Minibinder design against adenylylsulfate kinase from Gammaproteobacteria

Target sequence: MSQAEKSSYWDSFYSSRKRGAPAYPSQFAAFAVNELADVDGVIEFGCGNGRDSEFFAACGFDLLGLDASVEAIELCRSRSAHEHTRYVQCLAGAARDEIKGFLENKRKVAVYARFFLHAIDESEAGAFLDLLSVLLPAQSQVFFEYRTTDDAEQEKIFGTDHYRRYVDHRVMVADIERAGFHVTYQIEGRGLAKFRDEDAKVGRCVALKK

Starting binder sequence: DLKEIIKEIAEDYTNPNYLLIGIKWLVYKAKPKNPEIFEELKKIRKEFKEGKITESELRRDLKEIIKKYFK

Structure prediction before any mutation:
Amino acid sequence: MSQAEKSSYWDSFYSSRKRGAPAYPSQFAAFAVNELADVDGVIEFGCGNGRDSEFFAACGFDLLGLDASVEAIELCRSRSAHEHTRYVQCLAGAARDEIKGFLENKRKVAVYARFFLHAIDESEAGAFLDLLSVLLPAQSQVFFEYRTTDDAEQEKIFGTDHYRRYVDHRVMVADIERAGFHVTYQIEGRGLAKFRDEDAKVGRCVALKK
Amino acid sequence: DLKEIIKEIAEDYTNPNYLLIGIKWLVYKAKPKNPEIFEELKKIRKEFKEGKITESELRRDLKEIIKKYFK
Repeated sequence: MSQAEKSSYWDSFYSSRKRGAPAYPSQFAAFAVNELADVDGVIEFGCGNGRDSEFFAACGFDLLGLDASVEAIELCRSRSAHEHTRYVQCLAGAARDEIKGFLENKRKVAVYARFFLHAIDESEAGAFLDLLSVLLPAQSQVFFEYRTTDDAEQEKIFGTDHYRRYVDHRVMVADIERAGFHVTYQIEGRGLAKFRDEDAKVGRCVALKK
Repeated sequence: DLKEIIKEIAEDYTNPNYLLIGIKWLVYKAKPKNPEIFEELKKIRKEFKEGKITESELRRDLKEIIKKYFK
């Protein structure tokens, strides 16, 4: 799928979900805020409508929110009331300069990506991890949550119209470590991302940049 | 919609530490619109944080707020 097709797909996705979008943080964001270790800011990849970004900003963190969808970023910008937030439309592969700018005058940061890694292909995920490894200061944290392979049996809704891949949790943990991170927490299971009548099987990783 | 947010946090947040964070968010959202709900949320959050009520009692109290203010 081309970059333009991926961008168009996410624009359509956010349009179709505008009425049902949650106005409170995800459970993963609630988990992550308790695990942040003296970071100077938060970068969210795949920030969507700003659900979790606005929560981190309300908690007082400098925030950079990145998403490929122009509609999502416009919504974030229209809703944000926090001077220490910045929302930028870009693909993860084009985020180098935005990340570098955000890192100026910061000792370390957290990178947060919820339901992002399963929505990009394996090559893009590898390039994403490599980019973070190159750019992030030592002791920066990464927080990843993604749907895993068992969720594929429930995936007919996503598999018909949308790019996604099924993430093997053990492989993802290994890839994070190979990229130069030390995984400090990982879990795979249900009940972690429960939302109304859905309870996807997900993997979570928290890691430190070496 | 404050009612729906309270309901979903009480039902969907599976860990008491997440509940504590979610209730802090509810307090933030309730203060400008619903001062009575704000005070009740603040009270039950404090009681739970201090160990005076259990996780089950906290979830019950959140649901009782829904019954009291959103019939």

All structures and outcomes below were computed with a structure prediction model rather than measured, and real binding may differ.

Variant 1. I21T changed a residue in the binder's second helix, where Ile21 had packed against the target's Ala30, Val33, Asn34 and Phe55. The modelled interaction was essentially unchanged, and the starting design remained the reference. Thr21 kept Ala30 and Phe55, lost Val33 and formed a hydrogen bond with Asn34, while binder Thr14 gained contact with target Lys194. Threonine branches at the beta carbon as isoleucine does, and its new polar contact may have offset the lost hydrophobic surface.

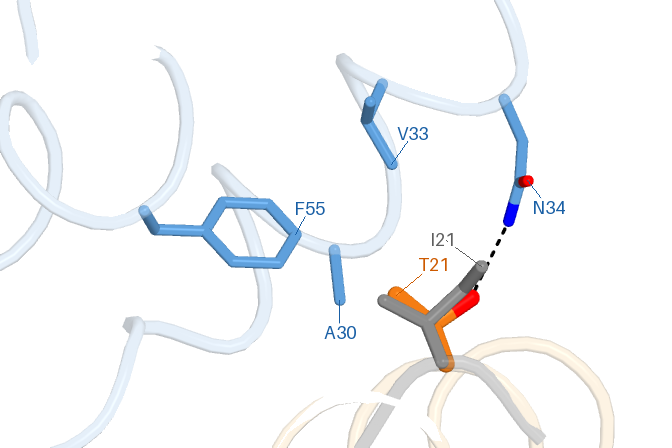
The I21T site with target Ala30, Val33, Asn34 and Phe55, showing the old side chain in gray, the new one in orange and target residues in blue. Here and below, any dashes link polar atoms that lie close in one sampled model; the discussion ignores those that don't recur across predictions.

Variant 2. E8N/D12K/Y13L/Y18H replaced four interface residues. In the binder's first helix, Glu8 had hydrogen-bonded to target Tyr24 and formed a salt bridge with Arg196, while Asp12 had engaged Gln27, Lys194 and the Arg196 backbone. Tyr13, in the following loop, had touched target Tyr24, Pro25 and Gln27, and Tyr18, in the second helix, had met Gln27, Ala30, Phe31 and Arg204. This variant was inferior by the score, and the model could not place it reliably. Removing two acids and adding a lysine near the target's Lys194 and Arg196 may have been unfavorable, but the four effects could not be separated.

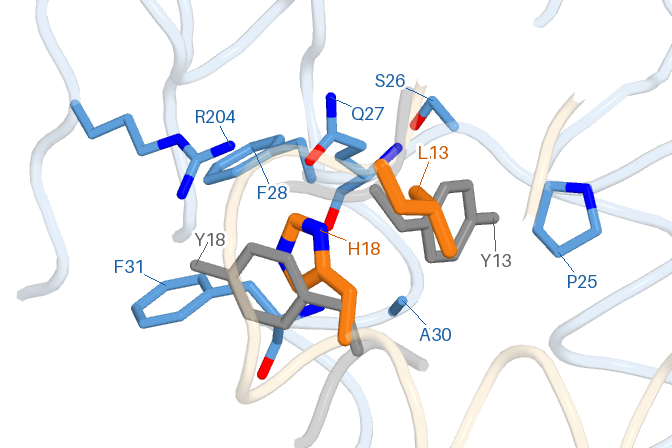
Y18H and Y13L laid onto the reference pose, with target Pro25, Ser26, Gln27, Phe28, Ala30, Phe31 and Arg204.

Variant 3. D12L put a hydrophobic side chain at the end of the first helix. Asp12 had formed a salt bridge with target Lys194 and a hydrogen bond to the Arg196 backbone, and its own backbone had bonded to Gln27. The modelled interaction got weaker, and no dependable binding pose emerged. Leucine is close to aspartate in shape but has no polar group, which suggested that this stretch of target loop needed a hydrogen-bonding partner.

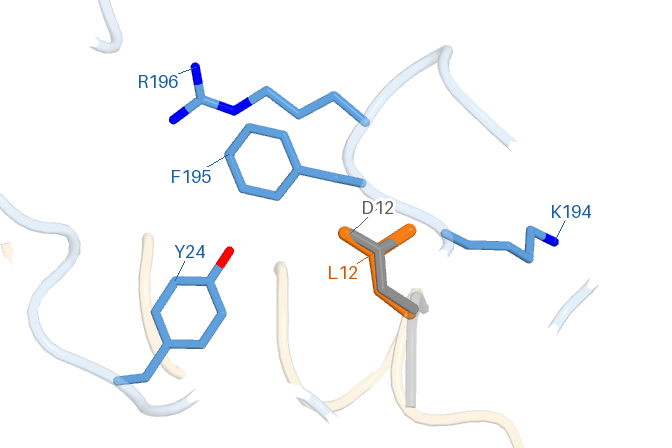
The D12L site with target Tyr24, Lys194, Phe195 and Arg196.

Variant 4. Y13S shortened the binder loop residue that had packed on target Tyr24 and Gln27 and hydrogen-bonded to the backbone of Pro25. The modelled interface deteriorated, leaving the binder's position uncertain. Serine retains a hydroxyl, but it probably could neither reach the target backbone nor fill the space left by the ring.

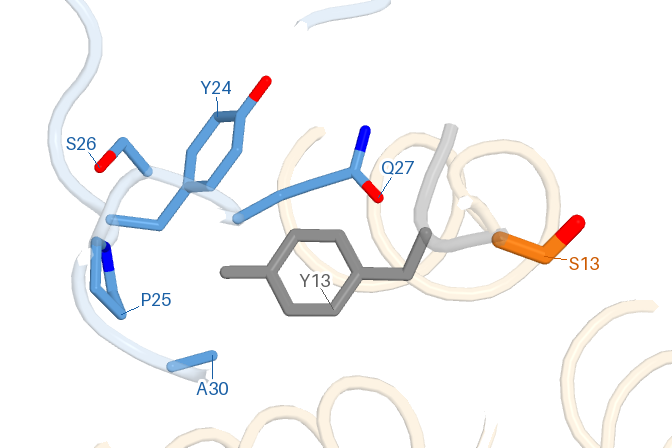
Y13S superimposed on the reference pose, with target Tyr24, Pro25, Ser26, Gln27 and Ala30.

Variant 5. D12N exchanged the binder's aspartate, which had paired with target Lys194 and bonded to Gln27 and the Arg196 backbone, for its neutral amide. By the score the variant was level with the reference, which stayed in place. Asn12 lost contact with Lys194 but kept both hydrogen bonds and added one to Tyr24. Taken with the leucine result, this suggested that hydrogen bonding mattered more at position 12 than negative charge did.

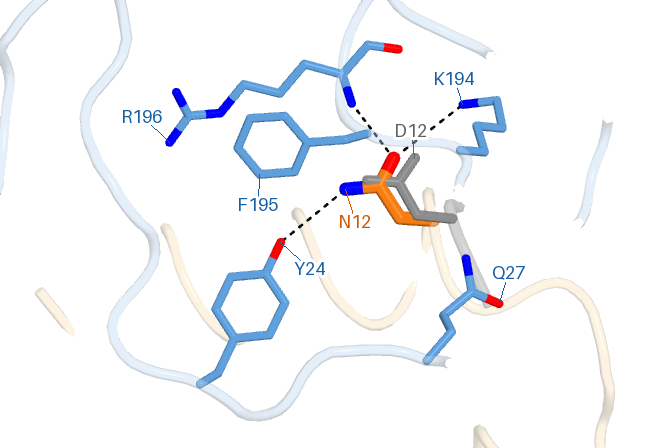
The D12N site with target Tyr24, Gln27, Lys194, Phe195 and Arg196.

Variant 6. Y18S removed a large ring from the binder's second helix, where it had rested on target Gln27, Ala30 and Phe31 and hydrogen-bonded to Arg204. The modelled interaction got much stronger, and this variant became the reference. Ser18 touched only Gln27, but the neighboring binder loop made new contacts. Tyr13 packed on target Ser26 and bonded to its backbone, and the backbone of Asn15 bonded to Gln27. The salt bridge from binder Asp12 to Lys194 and a side-chain hydrogen bond from Thr14 to Gln27 were lost. Despite its many contacts, the tyrosine may have kept the loop from settling against the target.

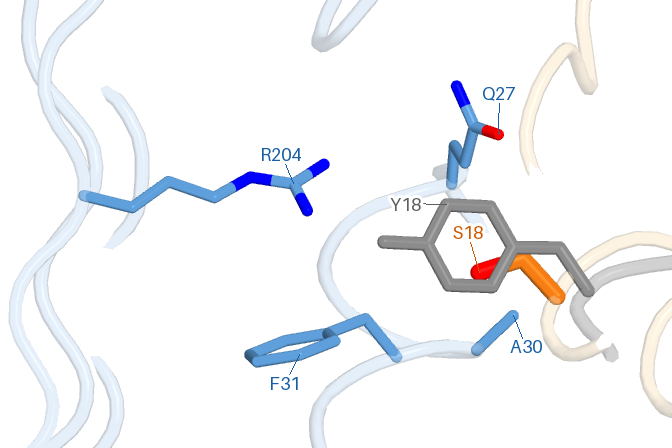
The Y18S site with target Gln27, Ala30, Phe31 and Arg204.

Variant 7. I21Y introduced an aromatic residue where the binder's isoleucine had met target Ala30, Val33, Asn34 and Phe55. The result was far inferior by the score. Tyr21 kept the first three contacts but lost Phe55, and binder Tyr13 came away from target Tyr24. The Asp12 salt bridge and the Thr14 hydrogen bond returned, and binder Asn17 packed on Asn34, without making up the loss. The ring was probably too bulky for this patch and shifted the binder.

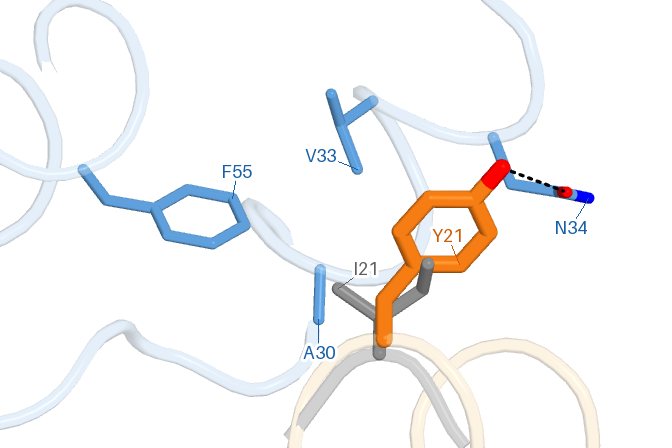
The I21Y site with target Ala30, Val33, Asn34 and Phe55.

Variant 8. N17K altered a second-helix residue that had only grazed target Asn34. The modelled interface improved, and the mutation was carried into the reference. Lys17 made the same marginal contact, so the contacts did not explain the gain. Lysine generally suits a helix better than asparagine does, and an effect on the binder's own fold was one possibility.

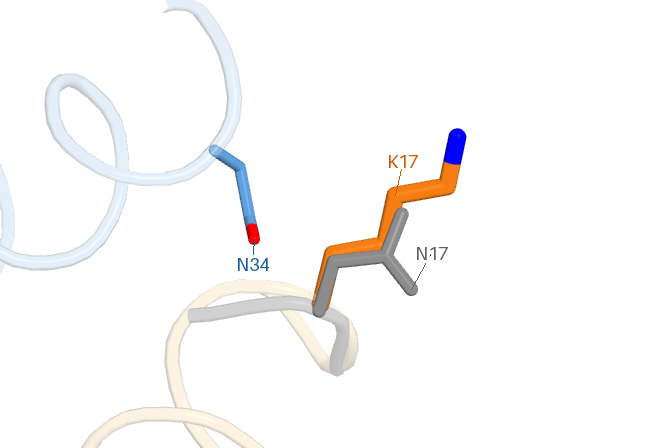
The N17K site with target Asn34.

Variant 9. Y13F removed just the hydroxyl from binder Tyr13, which by then packed on target Tyr24, Ser26, Gln27 and Ala30 and hydrogen-bonded to the backbones of Pro25 and Ser26. The modelled interaction got much weaker. Phe13 lost both hydrogen bonds and kept packing only on Ser26 and Gln27, although binder Thr14 regained its side-chain bond to Gln27. The hydroxyl appeared to fasten the ring to the target backbone, a job that aromatic bulk alone could not do.

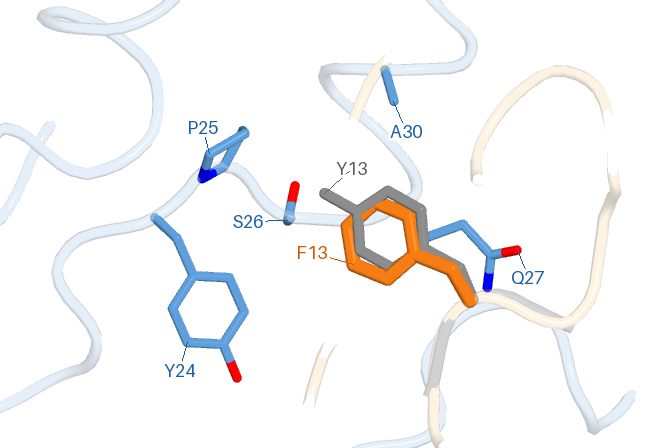
The Y13F site with target Tyr24, Pro25, Ser26, Gln27 and Ala30.

Variant 10. I9V trimmed one carbon from a first-helix residue that had packed on target Tyr24. The modelled interface deteriorated sharply, and the prediction gave no trustworthy pose. One shortened contact hardly explained so large an effect. Ile9 may have fitted tightly against Tyr24, or it may also have helped hold the binder's helices in position.

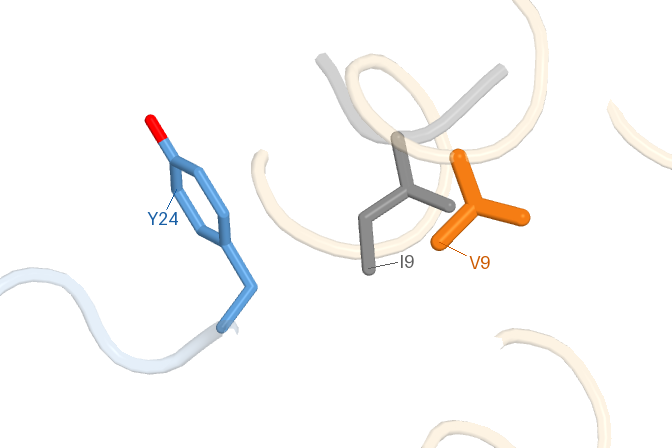
The I9V site with target Tyr24.

Variant 11. Y13A reduced the binder's loop tyrosine to a methyl group, where it had lain against target Tyr24, Ser26, Gln27 and Ala30 and bonded to the Pro25 and Ser26 backbones. This variant was greatly inferior by the score and could not be positioned with confidence. Together with the serine and phenylalanine results, it pointed to a need for both the ring and the hydroxyl at its tip.

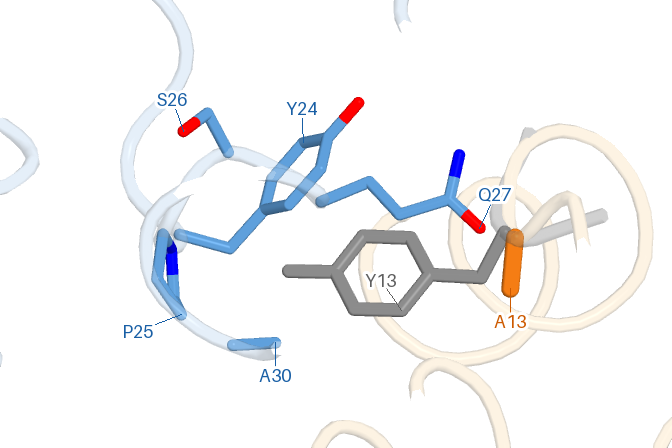
Y13A laid onto the reference pose, with target Tyr24, Pro25, Ser26, Gln27 and Ala30.

Variant 12. E8D/D12E/K29Q/D61N shortened one first-helix acid, lengthened another and changed two residues that had no consistent target contact, in the second and fourth helices. Binder Glu8 had packed on and bonded to target Tyr24 and formed a salt bridge with Arg196. Asp12 had packed on Lys194 and Phe195 and bonded to the Arg196 backbone. The modelled interaction got stronger, and all four mutations entered the reference. Asp8 kept only its packing on Tyr24, and binder Glu11 lost a backbone hydrogen bond to Lys194. Glu12 retained the aspartate's contacts, added packing and a hydrogen bond with Tyr24, and bonded to Gln27 through its backbone. Gln29 and Asn61 stayed clear of the target. The longer acid at position 12 may have linked two target loops more effectively, though no variant tested it alone.

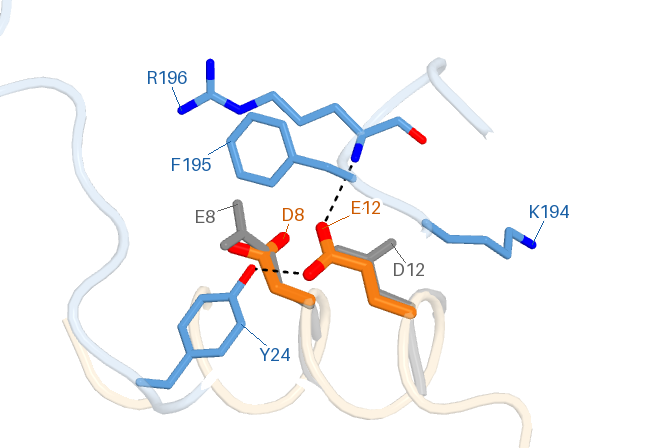
The D12E and E8D sites with target Tyr24, Lys194, Phe195 and Arg196.

Variant 13. D8Q/N15H/S18A/I21L ran from the binder's first helix through the loop into the second. Asp8 had packed on target Tyr24, the Asn15 backbone had bonded to Gln27, Ser18 had touched Gln27, and Ile21 had covered Ala30, Val33, Asn34 and Phe55. The modelled interface deteriorated greatly. Gln8, His15 and Ala18 kept the earlier contacts, with His15 adding Phe31 and Ala18 adding Ala30, and binder Thr14 regained its side-chain bond to Gln27. Leu21, however, lost Phe55, as Tyr21 had. That made the differently branched leucine a plausible cause, but the other three mutations could not be excluded.

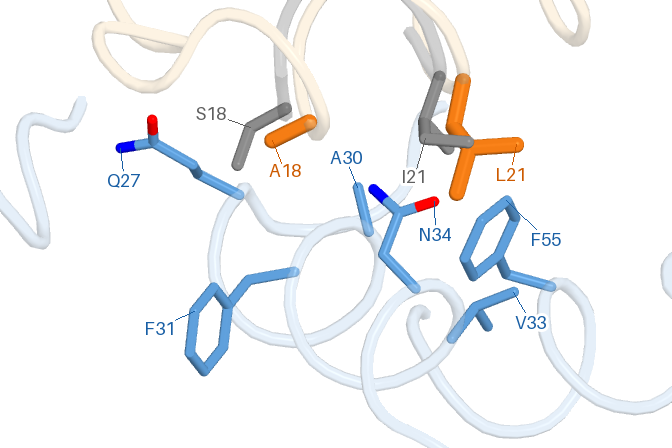
The I21L and S18A sites with target Gln27, Ala30, Phe31, Val33, Asn34 and Phe55.

Variant 14. I5D placed an acid early in the first helix, where the binder's isoleucine had packed on target Tyr24. The variant was superior by the score and became the reference. Asp5 still packed on Tyr24 and made no new polar contact, while binder Trp25 lost its contact with Phe55. These changes offered no clear reason for the gain. Aspartate may have suited a partly exposed site near the helix's amino terminus, where negative charge is generally favorable.

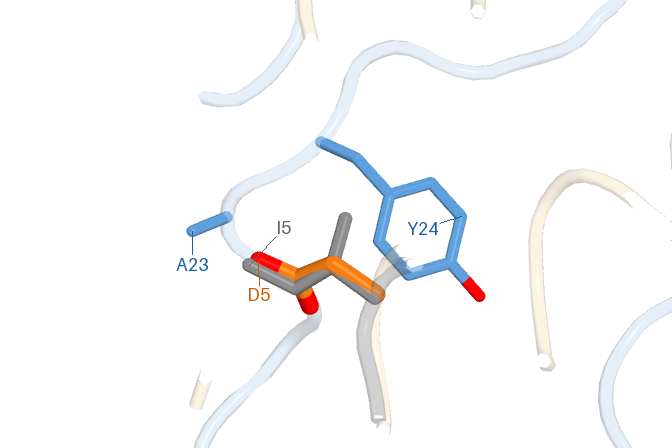
The I5D site with target Ala23 and Tyr24.

Variant 15. D8Y put an aromatic ring in place of a first-helix aspartate whose only contact had been with target Tyr24. The modelled interaction stayed about the same, so the reference was kept. Tyr8 packed on both Tyr24 and Arg196, binder Glu12 gained a salt bridge with Arg196, and Trp25 touched Phe55 again. The added contacts brought no clear benefit, which suggested that position 8 was a tolerant site at the edge of the interface.

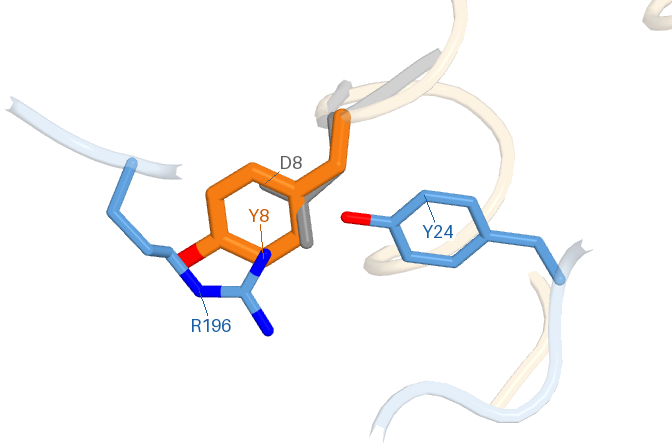
The D8Y site with target Tyr24 and Arg196.

Variant 16. D8E/I9L/E12D/W25Y restored the original acids at positions 8 and 12 and changed two hydrophobic residues. Binder Asp8 and Ile9 had packed on target Tyr24, Glu12 had engaged Tyr24, Gln27 and Lys194 through Arg196, and Trp25, in the second helix, had lain on Ala23, Tyr24 and Pro25. The modelled interaction got weaker. Glu8 recovered its bonds to Tyr24 and Arg196, Leu9 kept Tyr24, Tyr25 added Phe55 and Ala58, and Asp5 reached Ala23. Against this, Asp12 lost Tyr24, Tyr13 lost its packing on Ser26, and Asn15 and Ser18 both came away from Gln27. Loosening around the binder's loop may have outweighed the gains elsewhere, but no single mutation could be held responsible.

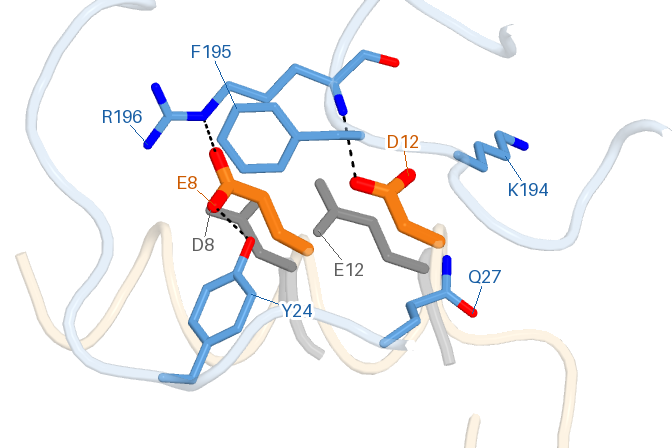
The E12D and D8E sites with target Tyr24, Gln27, Lys194, Phe195 and Arg196.

Variant 17. I21F set a phenyl ring where binder Ile21 had packed on target Ala30, Val33, Asn34 and Phe55. By the score it was far inferior to the reference. Phe21 kept the first three contacts and lost Phe55, which binder Trp25 touched instead. The resemblance to I21Y suggested that the ring itself, with or without a hydroxyl, fitted this patch poorly.

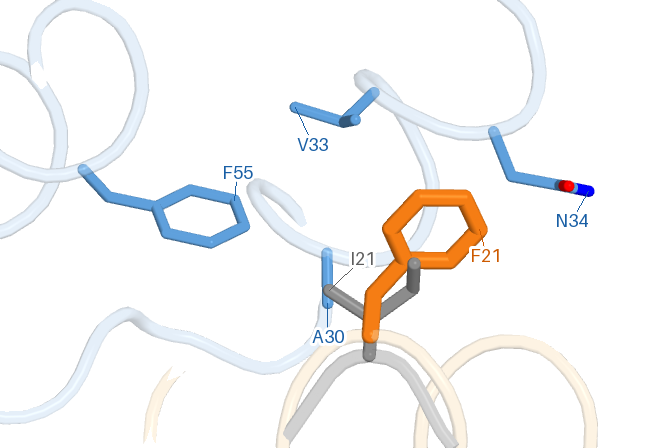
The I21F site with target Ala30, Val33, Asn34 and Phe55.

The best design overall was variant 14, which carried I5D/E8D/D12E/N17K/Y18S/K29Q/D61N. It was far superior to the starting design by the score, and its interface was predicted with confidence.

Final binder sequence: DLKEDIKDIAEEYTNPKSLLIGIKWLVYQAKPKNPEIFEELKKIRKEFKEGKITESELRRNLKEIIKKYFK

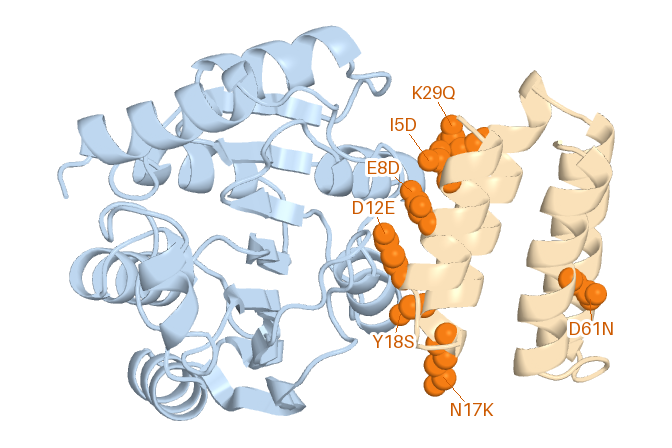
The final complex, with the target in pale blue, the binder in pale orange and the side chains that differ from the start as orange spheres.

The predictions favored a binder whose loop lay closely along the target from Tyr24 to Gln27. Binder Tyr13 was central, with its ring on Ser26, Gln27 and Ala30 and its hydroxyl bonded to the Pro25 and Ser26 backbones. Phenylalanine, serine and alanine all fared worse there. The backbones of binder residues 12, 14 and 15 bonded to Gln27, and Thr14 also bonded to the backbone of target Gly191. Position 12 called for a polar side chain able to bond to the Arg196 backbone. Glutamate, present in the best design, also reached Tyr24, whereas leucine was disfavored.

On either side of the loop, the model preferred isoleucine to valine at position 9, against target Tyr24, and a compact, beta-branched residue at position 21 that kept contact with Ala30 and Phe55. Isoleucine and threonine performed alike at 21, while aromatic rings were strongly disfavored and leucine remained suspect. Trp25 covered target Ala23 through Pro25, but was never changed on its own. A small serine at position 18 was much preferred to tyrosine. Aspartate at 5 and lysine at 17 helped for reasons the contacts did not reveal, and position 8 accepted either aspartate or tyrosine. Salt bridges to target Lys194 and Arg196 appeared dispensable, so the predictions argued against seeking them, or adding bulk, at the expense of the loop's fit.